Nanobody variants against a DinB family protein

The target is a DinB family protein from Nitrospirota.

Target sequence: MPDRDQALAMLHTQLKELEAILKRAESDLNTVGGSERVATWKARTIPLLAAHLGQQDAQRFSDTRPGPSFTNDLLEELSDEVETYRGFLLSLAQQLKKHGDTIVGPA

Starting nanobody sequence: EVQLVESGGGLVQPGGSLTLSCAASGFTVSNSRMAWYRQAPGKKRELVAGIGSLGVIRYMDSVKGRFTISRDNAKNSVYLQMNSLRAEDTAVYYCARIDGGRWDPDYPAHWGQGTLVTVSS

Folding the sequences together gives this model.
């Protein structure tokens, strides 16, 4: 298993980057650019999860997507996507803190 | 255990105001996406207002300018201030915590039991 502290540091870094993308999109009202930055961020985050937490968690993250949107507001849609990925990473960080190990279960 | 308890519903005349409250336990409201939904008799449940964990707020069109969603992190609570109430606002109002990335009314994770709002003269 990768070092628990290194995994938590990686998750913290990726969470901060993700939150900054949304904050920038809110500030400059460039939601198309924000969406592109989230896609690039996700593509970089998948191998980091594989390296620190294992392939199963990386695959689960890769498959995680926002559900169908019922809003026409582009910032709300970007926010939904960001919240989806943020929720996933926060859950992993919480499990690492509680158990001291990466939670890698068959389910 | 996640619990959501709504309060503040009641009978009010058109043009009146009500404040709905949702007290949460078992999780931290400020880290969660929270929403108010409503369901009128014979109608589908619909999103009224939502507040994301990073602060982005949304409203259904018919309540914009009349309703305000807010949260109080110290009390671990969410509120819906309802002003200029109309007959069509009559419904059972539900507080919900939204899991994952969906505000889709078909996929809420946790619901309260609801509080009835009746707008009638």
């Amino acid at each position: 298993m990768p070092d628990r502290d290194q995994a938590l540091a990686m998750l913290h870094t990726q969470l901060k980057e993700l939150e900054a993308i949304l904050k920038r999109a809110e500030s400059d009202l460039n939601t198309v650019g924000g969406s592109e930055r989230v896609a690039t961020w996700k593509a970089r985050t998948i191998p980091l999860l594989a390296a620190h937490l294992g392939q199963q968690d990386a695959q689960r993250f890769s498959d995680t997507r926002p559900g169908p949107s019922f809003t026409n507001d582009l910032l709300e849609e970007l926010s939904d996507e960001v919240e989806t990925y943020r929720g996933f990473l926060l859950s992993l960080a919480q499990q690492l803190k509680k158990h001291g190990d990466t939670i890698v279960g068959p389910a | 255990e996640v619990q959501l308890v709504e309060s503040g519903g009641g009978l009010v005349q058109p043009g009146g105001s009500l404040t709905l409250s949702c007290a949460a336990s078992g999780f931290t409201v400020s880290n969660s996406r929270m929403a108010w939904y409503r369901q009128a008799p014979g109608k589908k449940r619909e999103l009224v207002a939502g507040i994301g964990s990073l602060g982005v707020i949304r409203y259904m069109d018919s309540v914009k300018g009349r309703f305000t969603i807010s949260r109080d992190n110290a009390k671990n609570s969410v509120y819906l201030q309802m002003n200029s109430l109309r007959a069509e606002d009559t419904a059972v109002y539900y507080c919900a915590r939204i899991d994952g990335g969906r505000w889709d009314p078909d996929y809420p994770a946790h619901w309260g039991q609801g509080t009835l709002v009746t707008v009638s003269s």

All structures and binding outcomes described here were computed rather than measured.

The first variant changed the nanobody's leucine 54 to tyrosine in CDR2 and proline 105 to glycine in CDR3 (numbered sequentially along the chain). Predicted binding was weaker than for the starting design, which remained the running best. Leu54 had rested against the target's Glu19, Leu22 and Arg86, with a backbone hydrogen bond to Glu83, while Pro105 had lain against target Phe70. The variant could not be placed reliably on the target. A bulkier residue at 54 or a more flexible CDR3 might have been responsible, but the pair could not be separated here.

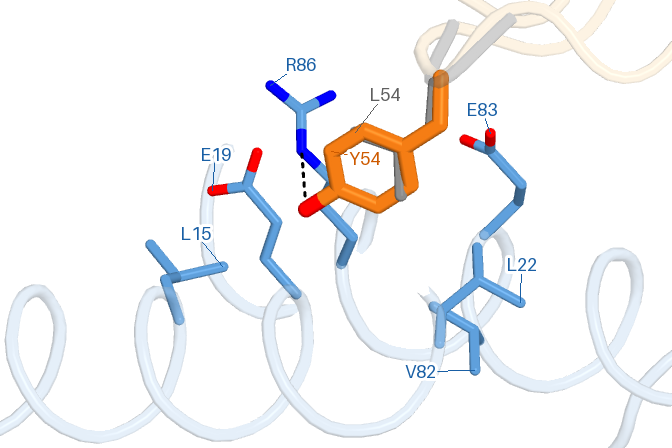
Leucine 54 to tyrosine, with the old side chain in gray, the new one in orange, and target Leu15, Glu19, Leu22, Val82, Glu83 and Arg86 in blue. The close-ups each come from a single predicted structure, whose polar contacts are dashed; the description keeps to bonds found in a majority of the models.

Mutating tryptophan 103 to lysine in CDR3 weakened predicted binding. Trp103 had formed a hydrogen bond with Asp80, on a target helix. Lysine might seem a natural partner for an aspartate, but no dependable binding mode emerged, suggesting that a flexible, charged chain was a poor substitute for the ring.

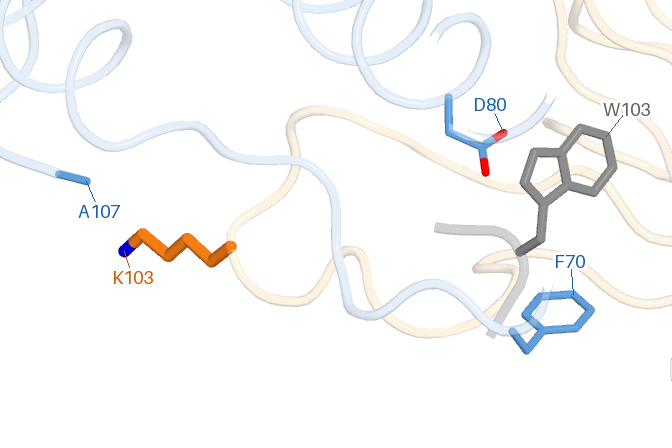
Tryptophan 103 to lysine, overlaid on the earlier design's pose, with target Phe70, Asp80 and Ala107.

The next variant took tryptophan 103 to arginine, and predicted binding was weaker than for the running best. Arginine has a flat, charged end that pairs well with carboxylates, yet the complex was too uncertain to show anything replacing the bond to target Asp80. Positive charge alone apparently did not suit this position.

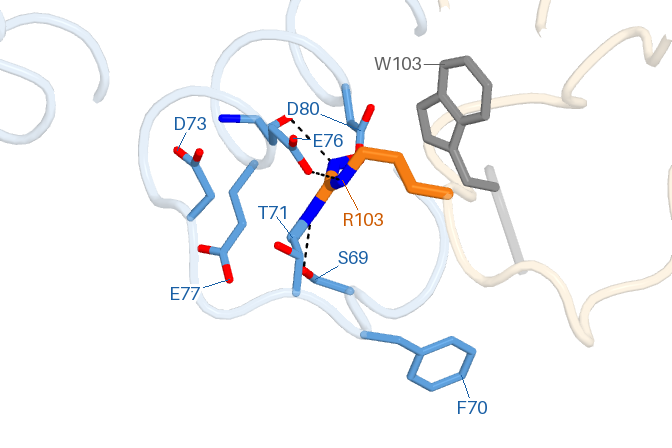
Tryptophan 103 to arginine, with target residues including Phe70, Glu76, Glu77 and Asp80.

In CDR2, arginine 58 to histidine gave weaker predicted binding. Arg58 had leaned on the target's Glu76 and made a salt bridge with its Asp80, whereas the variant had no trustworthy placement. Histidine is shorter and mostly uncharged at neutral pH, so it probably lacked the reach and charge for this acidic stretch of helix.

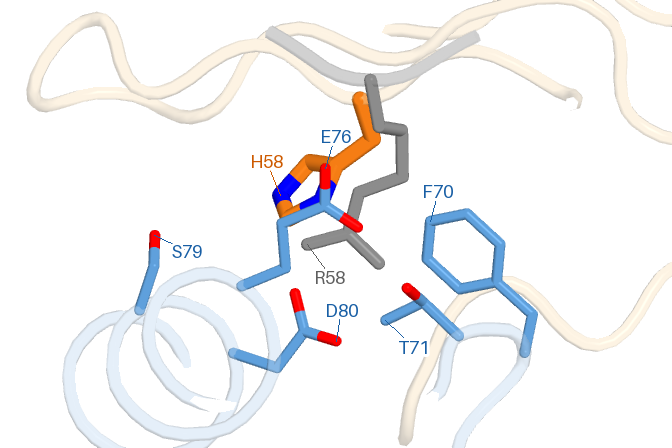
Arginine 58 to histidine, with target Phe70, Thr71, Glu76, Ser79 and Asp80.

With arginine 58 changed to asparagine, binding was predicted to be weaker, and the starting design was still the running best. Asparagine can form hydrogen bonds but cannot reproduce a salt bridge to target Asp80. Its contacts could not be established, but both substitutions pointed to the value of a long, positive side chain at 58.

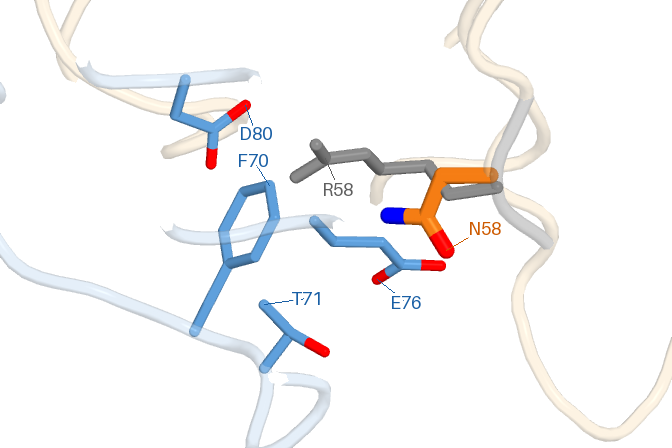
Arginine 58 to asparagine, with target Phe70, Thr71, Glu76 and Asp80.

Back in CDR3, tryptophan 103 to asparagine made predicted binding weaker. The amide could in principle have donated a hydrogen bond to target Asp80, as tryptophan had, but the nanobody found no convincing position. Taken with lysine and arginine, this suggested that ring shape or hydrophobic surface mattered more here than simply having a donor.

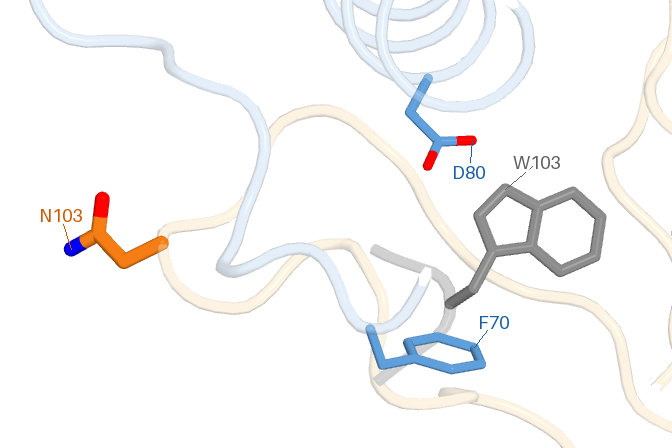
Tryptophan 103 to asparagine, overlaid on the earlier design's pose, with target Phe70 and Asp80.

Changing isoleucine 57 to threonine in CDR2 strengthened predicted binding, and this variant became the running best. Both residues only grazed the target's Glu76, so the contacts did not explain the gain. Threonine keeps isoleucine's branching near the backbone while being smaller and more polar, which may have suited a position at the rim of the interface.

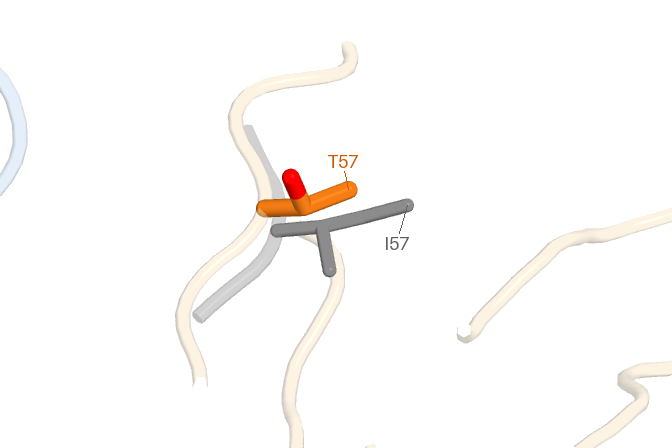
Isoleucine 57 to threonine, with no target residue near enough to be drawn.

On the Thr57 background, tryptophan 103 was mutated to tyrosine. Predicted binding was stronger, and Tyr103 was carried forward. The tryptophan's hydrogen bond to target Asp80 was gone, and tyrosine only brushed that residue and target Phe70, so direct contacts offered little explanation. Unlike lysine, arginine and asparagine, tyrosine preserved an aromatic ring. One reading is that a ring supported the shape of CDR3 and a smaller one fitted more comfortably.

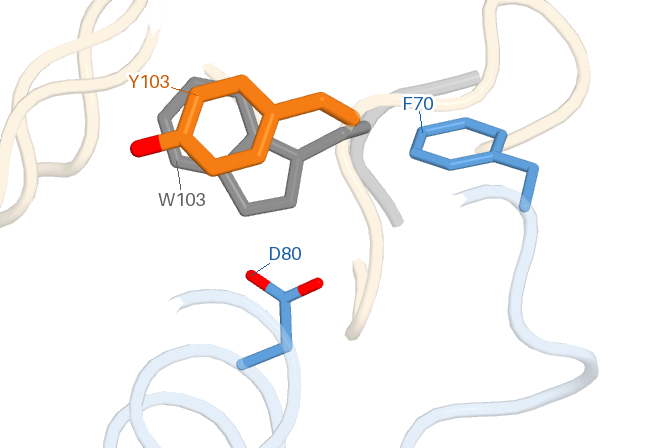
Tryptophan 103 to tyrosine, with target Phe70 and Asp80.

Two CDR3 mutations came together next, aspartate 104 to arginine and tyrosine 107 to aspartate. The pair gave stronger predicted binding and joined Thr57 and Tyr103 in the running best. Arg104 sat against target Phe70, as Asp104 had, and the nanobody's position 107 made no lasting contact before or after. Swapping a negative charge for a positive one near an acidic surface could have helped, but so could an indirect effect of Asp107 on the loop, and neither mutation could be credited alone.

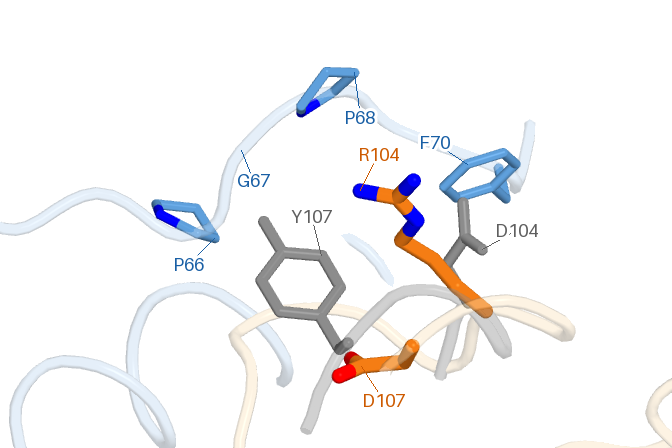
Aspartate 104 to arginine and tyrosine 107 to aspartate, with target Pro66, Gly67, Pro68 and Phe70.

Arginine 33 to tyrosine in CDR1 was combined with arginine 104 to tyrosine in CDR3, and predicted binding was much weaker. In the running best, Arg33 lay against target Glu83 and Arg104 against target Phe70. The variant gave no credible complex to compare. Losing two positive charges opposite an acidic site was a plausible cause, though each mutation's share was unknown.

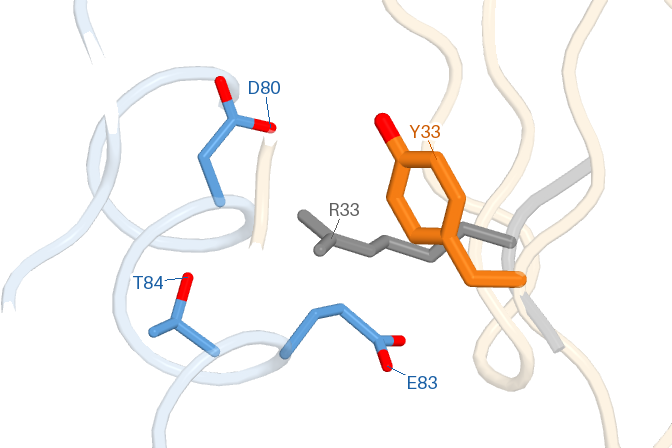
Arginine 33 to tyrosine, with target Asp80, Glu83 and Thr84.

Leucine 54 to tyrosine, now made alone on the running best, left predicted binding weaker. Tyr54 kept leucine's packing with the target's Glu19, Leu22 and Arg86, reached Val82, and formed a hydrogen bond to Arg86. That same target arginine also gained a backbone hydrogen bond from the nanobody's Asn31 and packing from its Ser53. However, the backbone hydrogen bond from position 54 to target Glu83 disappeared. The larger ring may have nudged CDR2 out of an arrangement worth more than the added contacts.

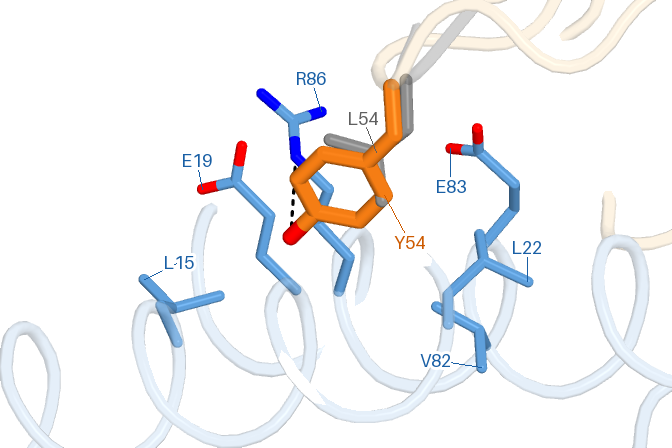
Leucine 54 to tyrosine, with target Leu15, Glu19, Leu22, Val82, Glu83 and Arg86.

When arginine 33 was mutated to glutamate, predicted binding became far weaker. Arg33 had rested on target Glu83, and no reliable bound arrangement remained with glutamate. The mutation would have put one carboxylate next to another, making repulsion a likely contributor. It also showed that a change at 33 alone could cause a large loss.

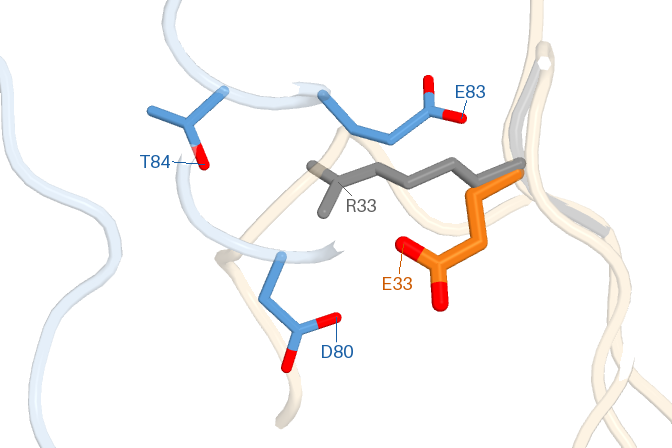
Arginine 33 to glutamate, overlaid on the earlier design's pose, with target Asp80, Glu83 and Thr84.

Valine 56 to tryptophan, in CDR2, produced much weaker predicted binding. Val56 had nestled against Leu22, Leu75 and Ser79 on the target's helices. Tryptophan still touched Leu22 and reached target Glu26, but lost Leu75 and Ser79. This largely hydrophobic patch seemed to fit a compact side chain, with the indole probably too large to sit in the same place.

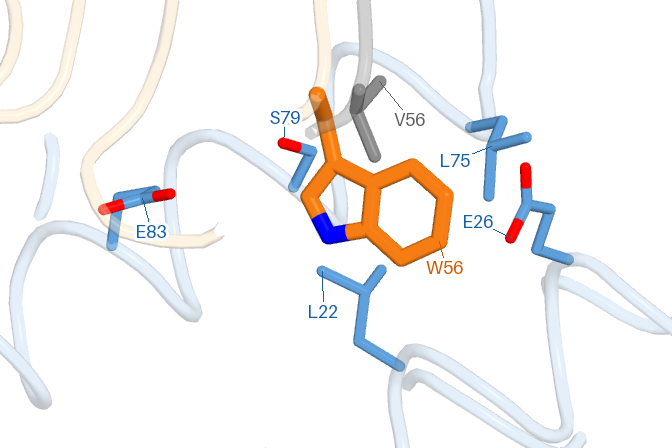
Valine 56 to tryptophan, with target Leu22, Glu26, Leu75, Ser79 and Glu83.

The CDR3 mutation of arginine 102 to glycine weakened predicted binding. In the starting design, Arg102 had packed only against target Gly67. In the running best it stretched along the target loop from Pro66 to Phe70, hydrogen bonded to the backbone of Gly67 and Pro68, lay against Asp80, and formed salt bridges with Glu77 and Asp80. Glycine maintained no contact with the target. The loss most likely reflected how well arginine served this site, with a long chain to lie along the loop and a charged tip for backbone carbonyls and acids.

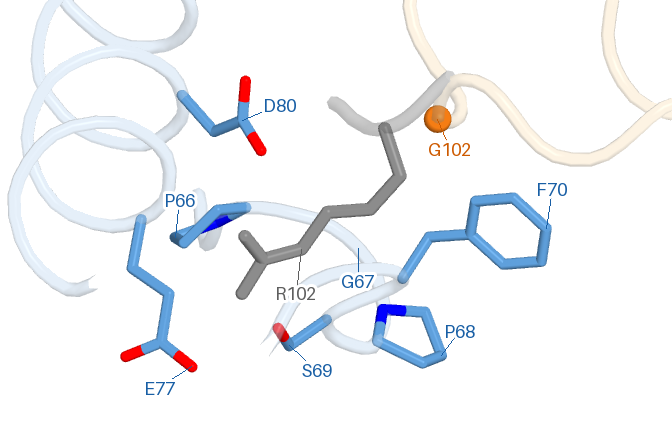
Arginine 102 to glycine, with target Pro66 through Phe70, Glu77 and Asp80.

Mutating aspartate 99 to glutamate in CDR3 left predicted binding essentially unchanged, and the running best kept Asp99. Neither residue touched the target consistently. A slightly longer side chain with the same charge presumably made little difference at such a position.

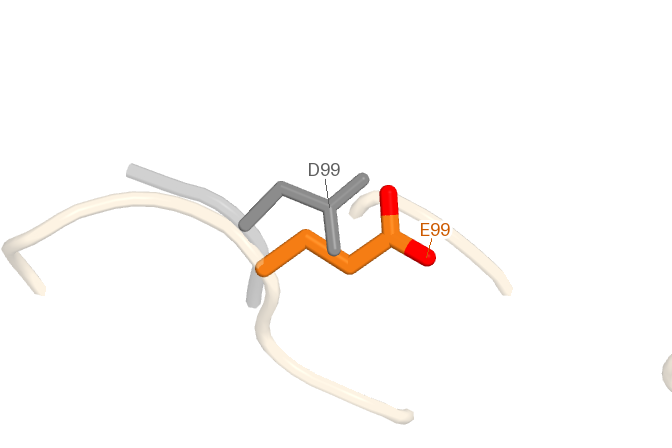
Aspartate 99 to glutamate, with no target residue near enough to be drawn.

Another variant paired serine 53 to lysine in CDR2 with arginine 104 to serine in CDR3. Its predicted binding was far weaker. Ser53 had hydrogen bonded to the target's Glu83 and Arg86, engaging Glu83 through the backbone as well, and Arg104 had contacted target Phe70. The variant's placement was too doubtful to interpret. Lysine may have crowded a close polar fit or been repelled by Arg86, but the loss of Arg104 could also have contributed.

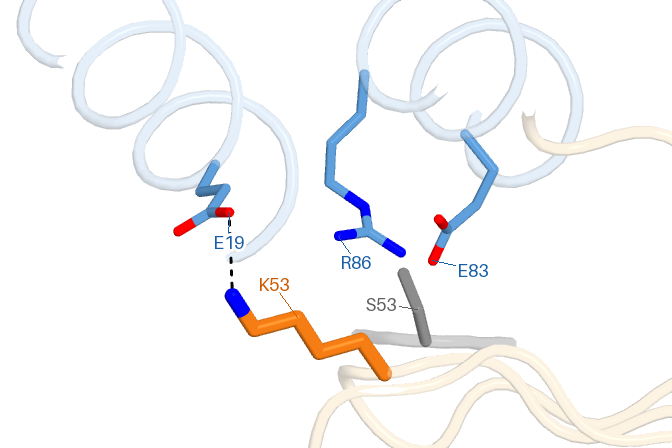
Serine 53 to lysine, with target Glu19, Glu83 and Arg86.

Arginine 33 to threonine together with arginine 102 to tyrosine made predicted binding much weaker than for the running best. The pair removed the side chain that had met target Glu83 and the one that had linked the target's loop to its Glu77 and Asp80. No well-defined complex resulted. This agreed with the single mutations at both positions and suggested that neutral replacements did not make up for the arginines, without showing which change cost more.

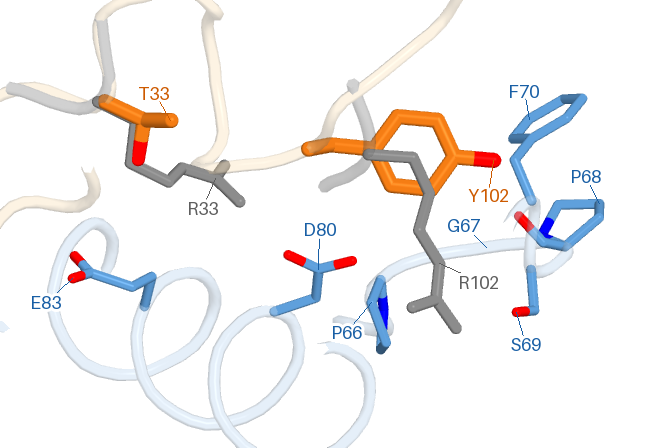
Arginine 102 to tyrosine and arginine 33 to threonine, overlaid on the earlier design's pose, with target Pro66 through Phe70, Asp80 and Glu83.

The best design overall carried isoleucine 57 to threonine, tryptophan 103 to tyrosine, aspartate 104 to arginine and tyrosine 107 to aspartate. Its predicted binding was far stronger than that of the starting design, and its interface was modelled with moderate confidence.

Final nanobody sequence: EVQLVESGGGLVQPGGSLTLSCAASGFTVSNSRMAWYRQAPGKKRELVAGIGSLGVTRYMDSVKGRFTISRDNAKNSVYLQMNSLRAEDTAVYYCARIDGGRYRPDDPAHWGQGTLVTVSS

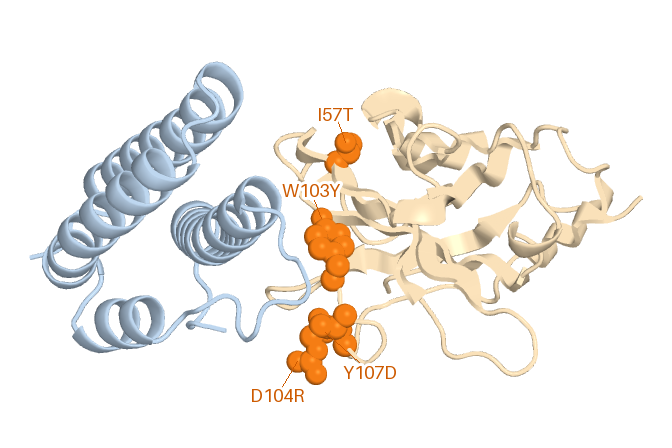
The whole final complex, with the target in pale blue, the nanobody in pale orange, and side chains that differ from the start as orange spheres.

Against this target, the predictions favored a binder that met the acidic helical surface and its neighboring loop with well-placed arginines. The nanobody's Arg33 faced target Glu83, its Arg58 engaged target Glu76 and Asp80, and its Arg102 spanned the target's Pro66 to Phe70 loop, Glu77 and Asp80. In CDR2 they favored modest side chains, with a small polar Ser53 for target Glu83 and Arg86, an aliphatic Leu54 that preserved the backbone bond to Glu83, and a compact Val56 against target Leu22, Leu75 and Ser79. Around that core they preferred threonine at 57 and an aromatic residue at 103, tyrosine over tryptophan, although neither Thr57 nor Tyr103 made much direct contact. Arg104, beside target Phe70, was favored as a pair with Asp107.

The predictions argued against removing or reversing the charge at binder positions 33, 58 and 102, against large aromatic rings at 54 and 56, and against lysine, arginine or asparagine at 103. Lysine at 53, glycine at 105, and tyrosine or serine at 104 were suspect too, but appeared only in double mutants. Neither extra positive charge nor extra contacts ensured stronger predicted binding, which seemed to depend on each side chain fitting its own part of the surface.